The target is glutaredoxin from Gammaproteobacteria.

Target sequence: MRLTLFQRDHCHLCDLAYEVLVAAGVPDFDPVWIDGDAALEALYGMRIPVLRREDTAAELDWPFAADAVRQFLATS

Starting antibody Fv, with VH and VL each numbered sequentially: VH: QVQLVQSGAEVKKPGASVKVSCKAFGYTSTNYDVHWVRQAPGQGLEWVGWIARYGRFKLYAQKFQGRVTMTRDTSISTAYMELSRLRSDDTAVYYCARTSEESRRVLLAYWGQGTMVTVSS VL: DIQMTQSPSSVSASVGDRVTIACQASQSVSISLNWYQQRPGKAPQLLIYKASTLQSGVPSRFSGSGSGTDFTLTINSLQPEDFATYYCQQDKVLPLTFGGGTKLEIK

Every structure and binding outcome here comes from computation rather than experiment.

Round 1 changes VL Lys92 to Asn in CDR-L3. The starting design has no reliable placement on the target, so the lysine has no assignable partner. Predicted binding is weaker. The variant cannot be placed either; losing a positive charge may be costly against this acidic target, but no contact confirms that.

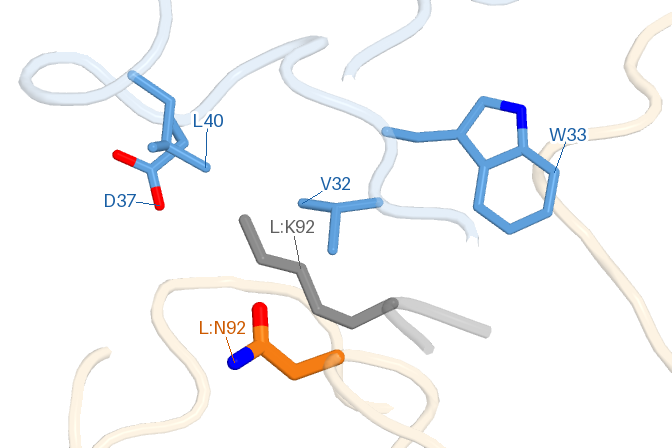
VL Lys92 to Asn, with the old side chain in gray, the new one in orange, and target Val32, Trp33, Asp37 and Leu40 in blue. Only one of the repeated predictions is pictured each time, with dashes for its possible hydrogen bonds; only those that persist from model to model count as bonds in the text.

Round 2 pairs VH Arg105 to Ser with VH Val106 to Asn, both in CDR-H3 and without known partners. Predicted affinity is about the same. These small polar side chains leave the binding geometry unresolved, and the start remains the working design.

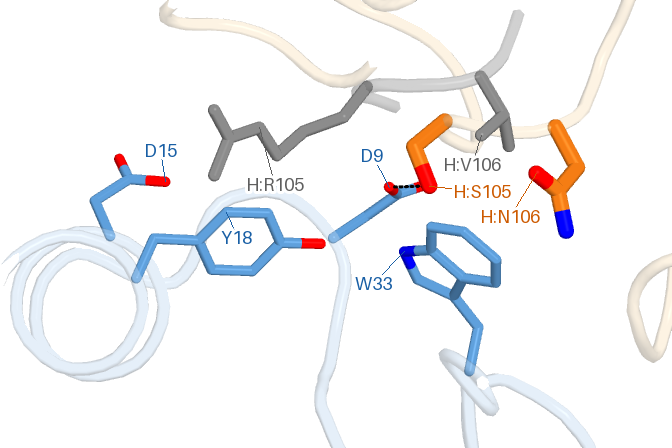
VH Arg105 to Ser and Val106 to Asn, with target Asp9, Asp15, Tyr18 and Trp33.

Round 3 reverses a charge in that loop, VH Arg105 to Glu. The variant is predicted to bind worse, and its position is still uncertain. Since losing the arginine is tolerated in round 2, repulsion between glutamate and the acidic target is a plausible cause.

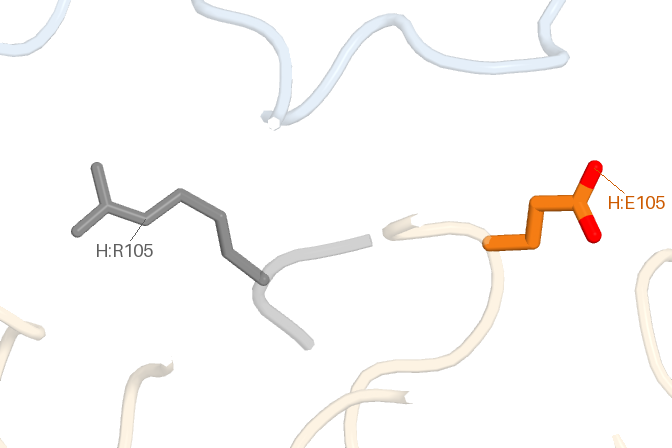
VH Arg105 to Glu, with no target residue near enough to draw.

Round 4 changes VL Leu94 to Ile in CDR-L3, again with no established contacts. Predicted binding holds level. Moving the branch point of this hydrophobic side chain does not settle how the Fv sits.

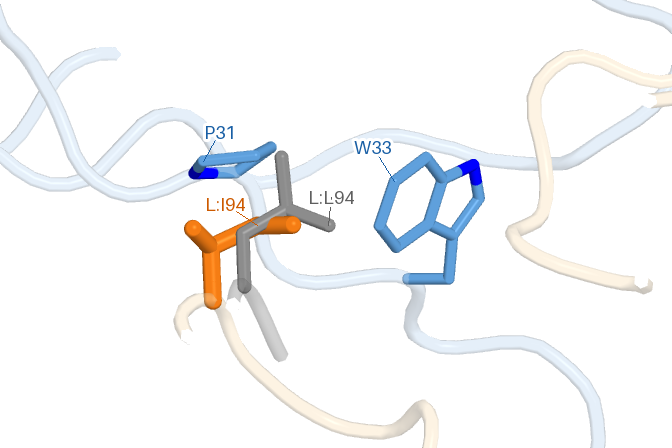
VL Leu94 to Ile, with target Pro31 and Trp33.

Round 5 changes VH Arg104 to Tyr in CDR-H3, where the arginine's partners are likewise unknown. Predicted affinity hardly moves. There is still no dependable complex to interpret, and the edit is set aside.

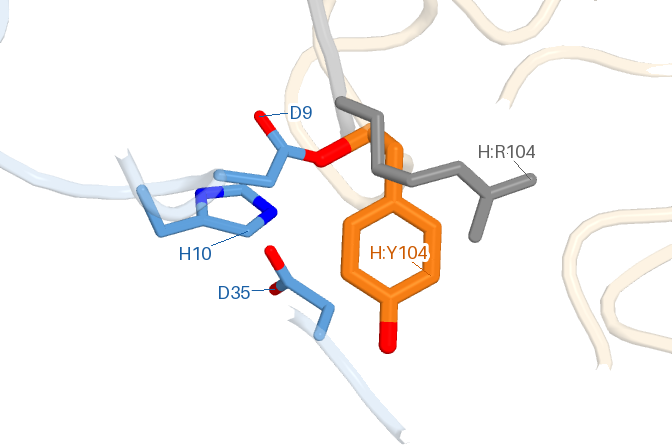
VH Arg104 to Tyr, with target Asp9, His10 and Asp35.

Round 6 changes VH Tyr54 to Ile in CDR-H2, replacing an aromatic ring whose contacts are undefined. Predicted affinity is far higher, and this becomes the working design. The Fv now takes a well-defined position, with VH Ile54 against target Asp15, Tyr18 and Glu19. A compact hydrophobic side chain probably fits this helical surface where the larger tyrosine cannot.

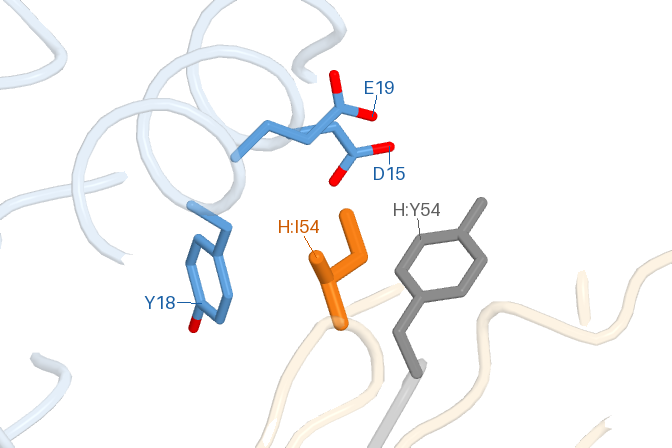
VH Tyr54 to Ile, with target Asp15, Tyr18 and Glu19.

Round 7 combines VH Ser103 to Asn in CDR-H3 with VL Ser30 to Thr in CDR-L1. The VH serine hydrogen-bonds to target Asp9; the VL serine bonds to the backbone of target Gly36 and rests against Asp37. Predicted binding is essentially unchanged, so neither edit is kept. The asparagine meets target His10 and forms a backbone-to-backbone hydrogen bond with it. The threonine touches target Gly36 and Asp37 without the old bond, and VL Ile31 leaves Gly36. Gains and losses may cancel.

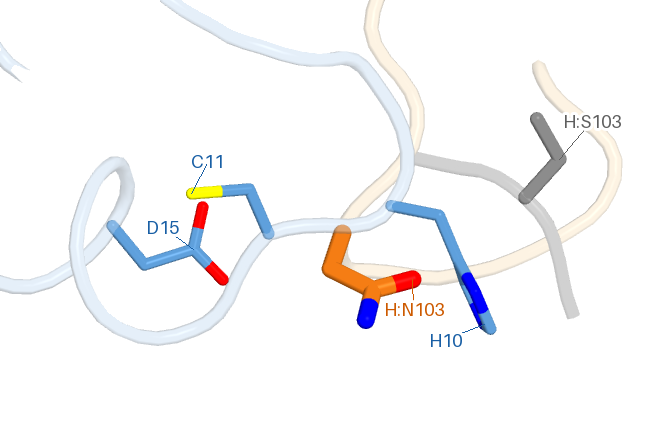
VH Ser103 to Asn, with target His10, Cys11 and Asp15.

Round 8 changes VH Arg104 to Phe. In the working design, the arginine forms a salt bridge with target Asp15, and its backbone hydrogen-bonds to Asp9. The variant is predicted to bind about as well and is not adopted. The phenylalanine finds no lasting partner, while the hydrogen bonds from VH Arg53 to target Tyr18 and VH Ser103 to target Asp9 disappear. The contacts do not explain why these losses cost so little.

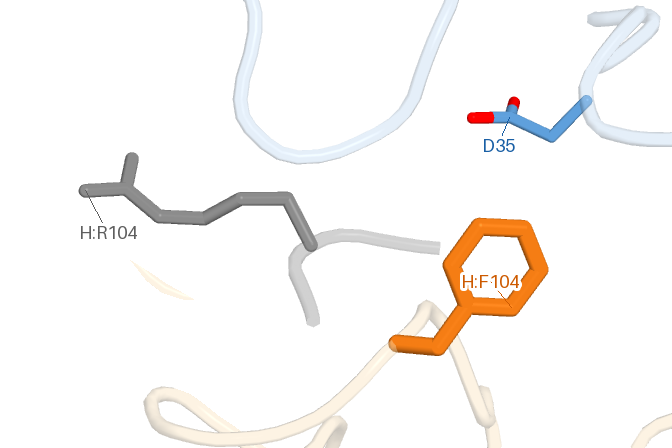
VH Arg104 to Phe, with target Asp35.

Round 9 changes VH Ile54 to Thr, at the contact with target Asp15, Tyr18 and Glu19. Predicted affinity is lower, so isoleucine stays. The threonine and VH Arg56 now touch target Val22, and VH Arg53 loses its hydrogen bond to target Tyr18. Threonine shares isoleucine's branching but is smaller and polar, so it probably covers the helix less well.

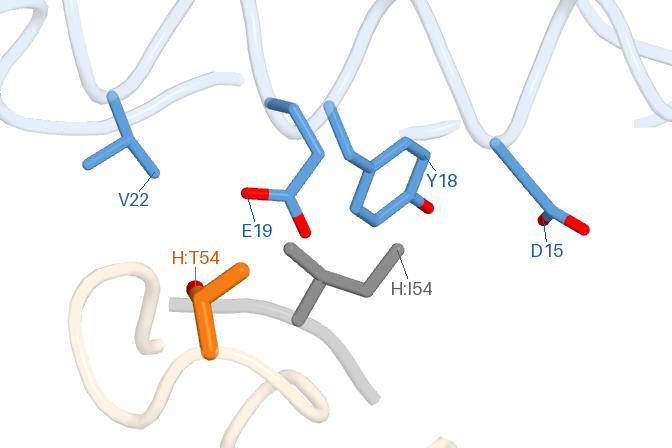
VH Ile54 to Thr, with target Asp15, Tyr18, Glu19 and Val22.

Round 10 joins VH Trp50 to Leu in CDR-H2 with VL Ser32 to Glu in CDR-L1. The tryptophan lies against target Pro31, and the serine grazes target Asp35. Predicted binding is far weaker, and both edits are dropped. The complex loses its defined arrangement. Removing an aromatic face from a proline could be responsible, as could bringing a carboxylate toward Asp35; the pair cannot separate them.

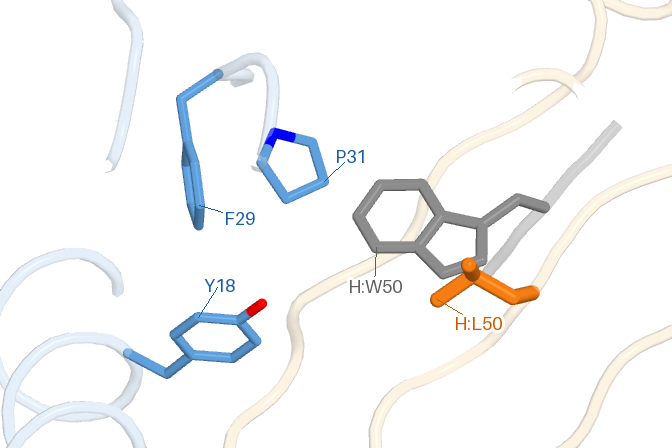
VH Trp50 to Leu, with target Tyr18, Phe29 and Pro31.

Round 11 changes VH Phe57 to Val in CDR-H2. The ring nestles between Tyr18, Leu21 and Val22 of the target's helix and its loop from Val26 through Phe29. This variant is predicted to bind worse, so phenylalanine stays. No trustworthy placement remains, probably because valine is too short to fill this broad, largely hydrophobic patch.

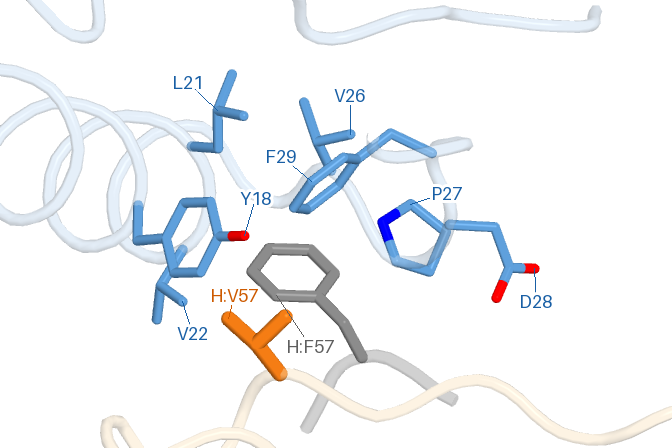
VH Phe57 to Val, with target Tyr18, Leu21, Val22 and Val26 through Phe29.

Round 12 combines VH Arg105 to Phe with VL Ser32 to Lys. The arginine rests on target Asp9 and Trp33, while the serine only brushes Asp35. Predicted binding is stronger, and both edits enter the working design. The phenylalanine lies against target Asp35 and Gly36, and the lysine hydrogen-bonds to the Asp35 backbone. Lysine's reach and positive charge plausibly suit this acidic loop, although the gain belongs to the pair.

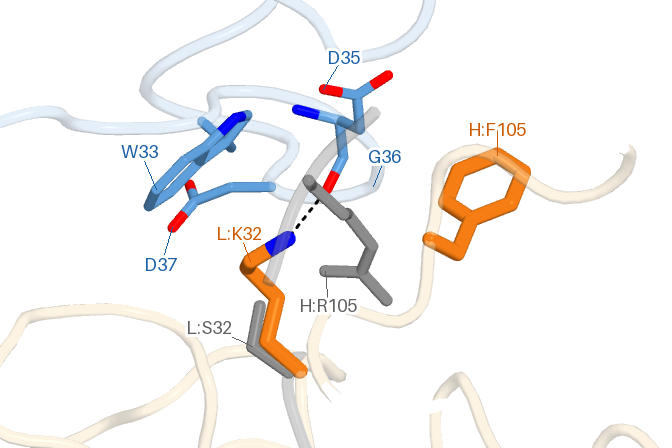
VH Arg105 to Phe and VL Ser32 to Lys, with target Trp33, Asp35, Gly36 and Asp37.

Round 13 changes VH Glu101 to Pro in CDR-H3, where the glutamate makes glancing contact with target His10. Predicted affinity is higher, and the edit carries forward. Proline touches His10 just as lightly, so the contacts offer no explanation. It may stiffen the loop in a useful shape, or help by removing a negative charge.

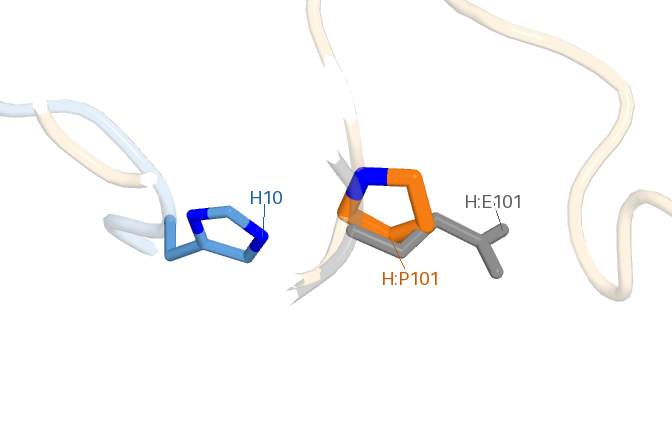
VH Glu101 to Pro, with target His10.

Round 14 changes VH Ala52 to Pro in CDR-H2, where the alanine sits against target Tyr18. The variant is predicted to bind far worse and is discarded. Proline still meets Tyr18, but neighboring VH Arg53 loses its packing there and its hydrogen bonds to target Gln7 and Tyr18. VH Asp33 also comes near the like-charged target Asp9. New contacts of VH Arg56 with target Val22 and VH Phe57 with target Asp28 do not compensate. Proline's constrained backbone probably distorts the loop that positions VH Arg53.

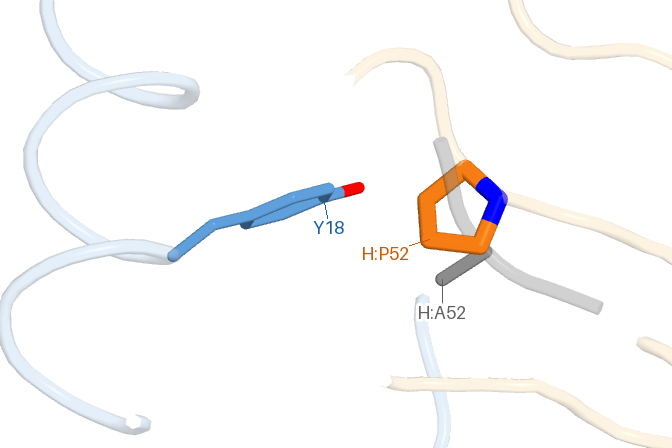
VH Ala52 to Pro, with target Tyr18.

Round 15 pairs VH Arg56 to Gly in CDR-H2 with VH Ser103 to Ile. The arginine has no persistent target contact, and the serine now only skims target Asp9. The pair is predicted to bind better and joins the working design. Neither new residue holds a contact, and VH Leu59 moves off target Asp30, so the contacts leave the gain unexplained. Either edit might act indirectly through loop shape.

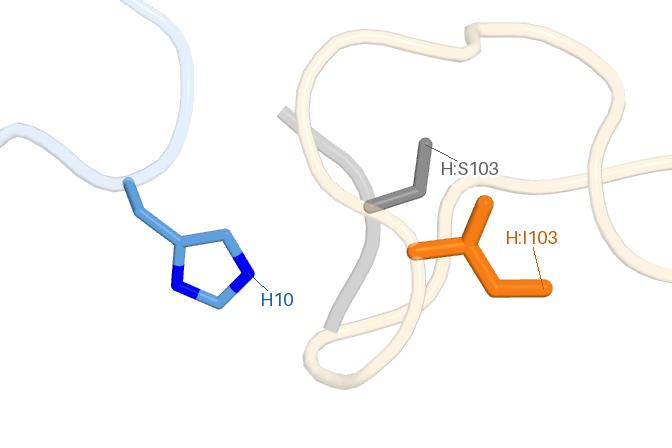
VH Ser103 to Ile, with target His10.

Round 16 combines VL Lys32 to Trp with VL Lys92 to Asn. The first lysine hydrogen-bonds to the backbone of target Trp33 and Asp35; the second forms a salt bridge with target Asp37. Predicted affinity is far lower, so both lysines stay. The variant has no settled position, probably because it gives up charged anchors on the acidic loop. Round 1 suggests that Lys92 to Asn contributes, but the tryptophan's share is unknown.

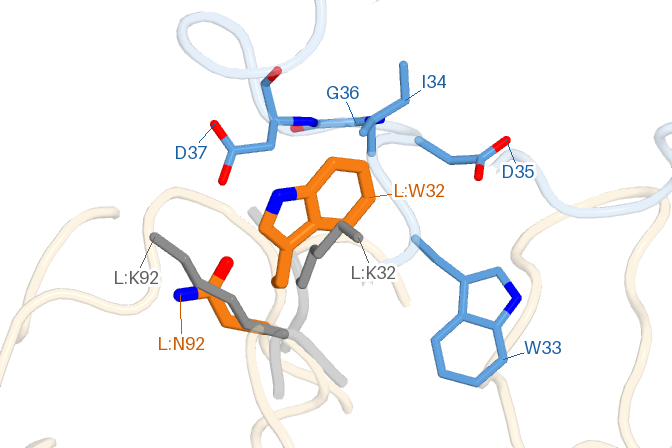
VL Lys32 to Trp and Lys92 to Asn, with target Trp33 through Asp37.

Round 17 pairs VH Trp50 to Ala with VL Ser30 to Arg. The tryptophan covers target Phe29 and Pro31, while the serine bonds to the target's Gly36 backbone and touches Asp37. Predicted binding is far weaker, and neither edit is kept. The Fv can no longer be placed reliably. As in round 10, losing the aromatic surface is a likely cause, though arginine may also be too bulky for the serine's site.

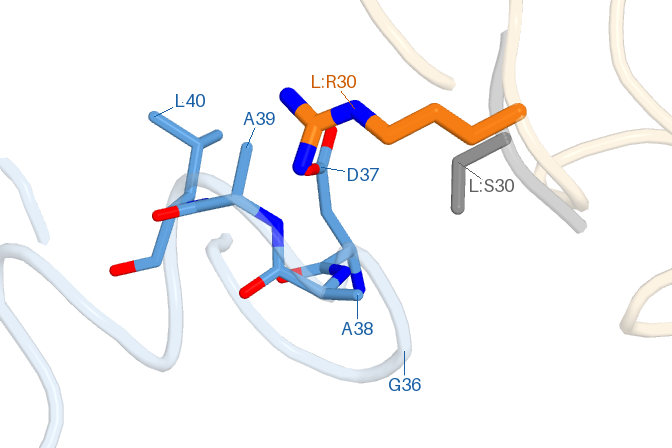
VL Ser30 to Arg, with target Gly36 through Leu40.

The best design overall is the working design from round 15, predicted to bind far better than the start. It carries VH Tyr54 to Ile, Arg56 to Gly, Glu101 to Pro, Ser103 to Ile and Arg105 to Phe, together with VL Ser32 to Lys.

Final sequence: VH: QVQLVQSGAEVKKPGASVKVSCKAFGYTSTNYDVHWVRQAPGQGLEWVGWIARIGGFKLYAQKFQGRVTMTRDTSISTAYMELSRLRSDDTAVYYCARTSPEIRFVLLAYWGQGTMVTVSS VL: DIQMTQSPSSVSASVGDRVTIACQASQSVSIKLNWYQQRPGKAPQLLIYKASTLQSGVPSRFSGSGSGTDFTLTINSLQPEDFATYYCQQDKVLPLTFGGGTKLEIK

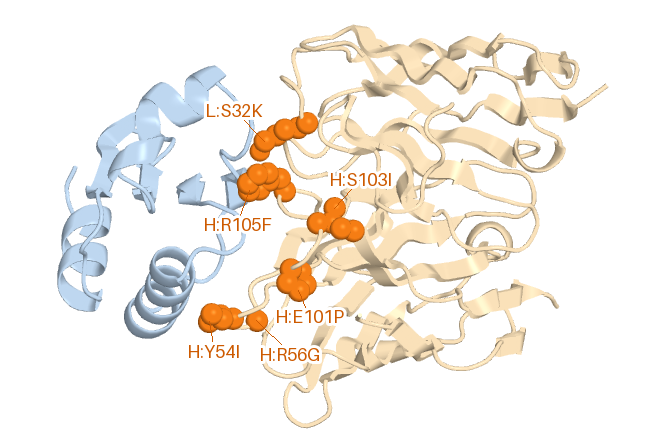
The whole final complex, with the target in pale blue, the binder in pale orange, and side chains that differ from the start as orange spheres.

Against the target's helix around Tyr18 and the stretch through Pro31, the predictions favor a closely fitted, mostly hydrophobic CDR-H2. That means isoleucine rather than tyrosine or threonine at VH 54 and a large ring such as phenylalanine at VH 57. Tryptophan at VH 50 also appears important, though it is only replaced in paired edits. Alanine is favored over proline at VH 52, where it seems to let VH Arg53 reach target Gln7, Asp15 and Tyr18.

Along target Trp33 through Asp37, the predictions favor positive charges and hydrogen-bond donors: VL Lys32 and Ser30 bond to the backbone, and VL Lys92 pairs with Asp37. VL Leu94 and VH Leu107 provide hydrophobic cover for target Trp33.

In CDR-H3, the predictions favor proline at VH 101 and tolerate aromatic replacements at VH 104. VH Phe105, which ends up against target Asp9 and Asp35, is supported only as part of a pair, as are VH Ile103 and the CDR-H2 residue Gly56. The predictions argue against adding negative charge facing this acidic surface, removing the VL lysines, or shrinking the aromatic side chains at VH 50 and 57.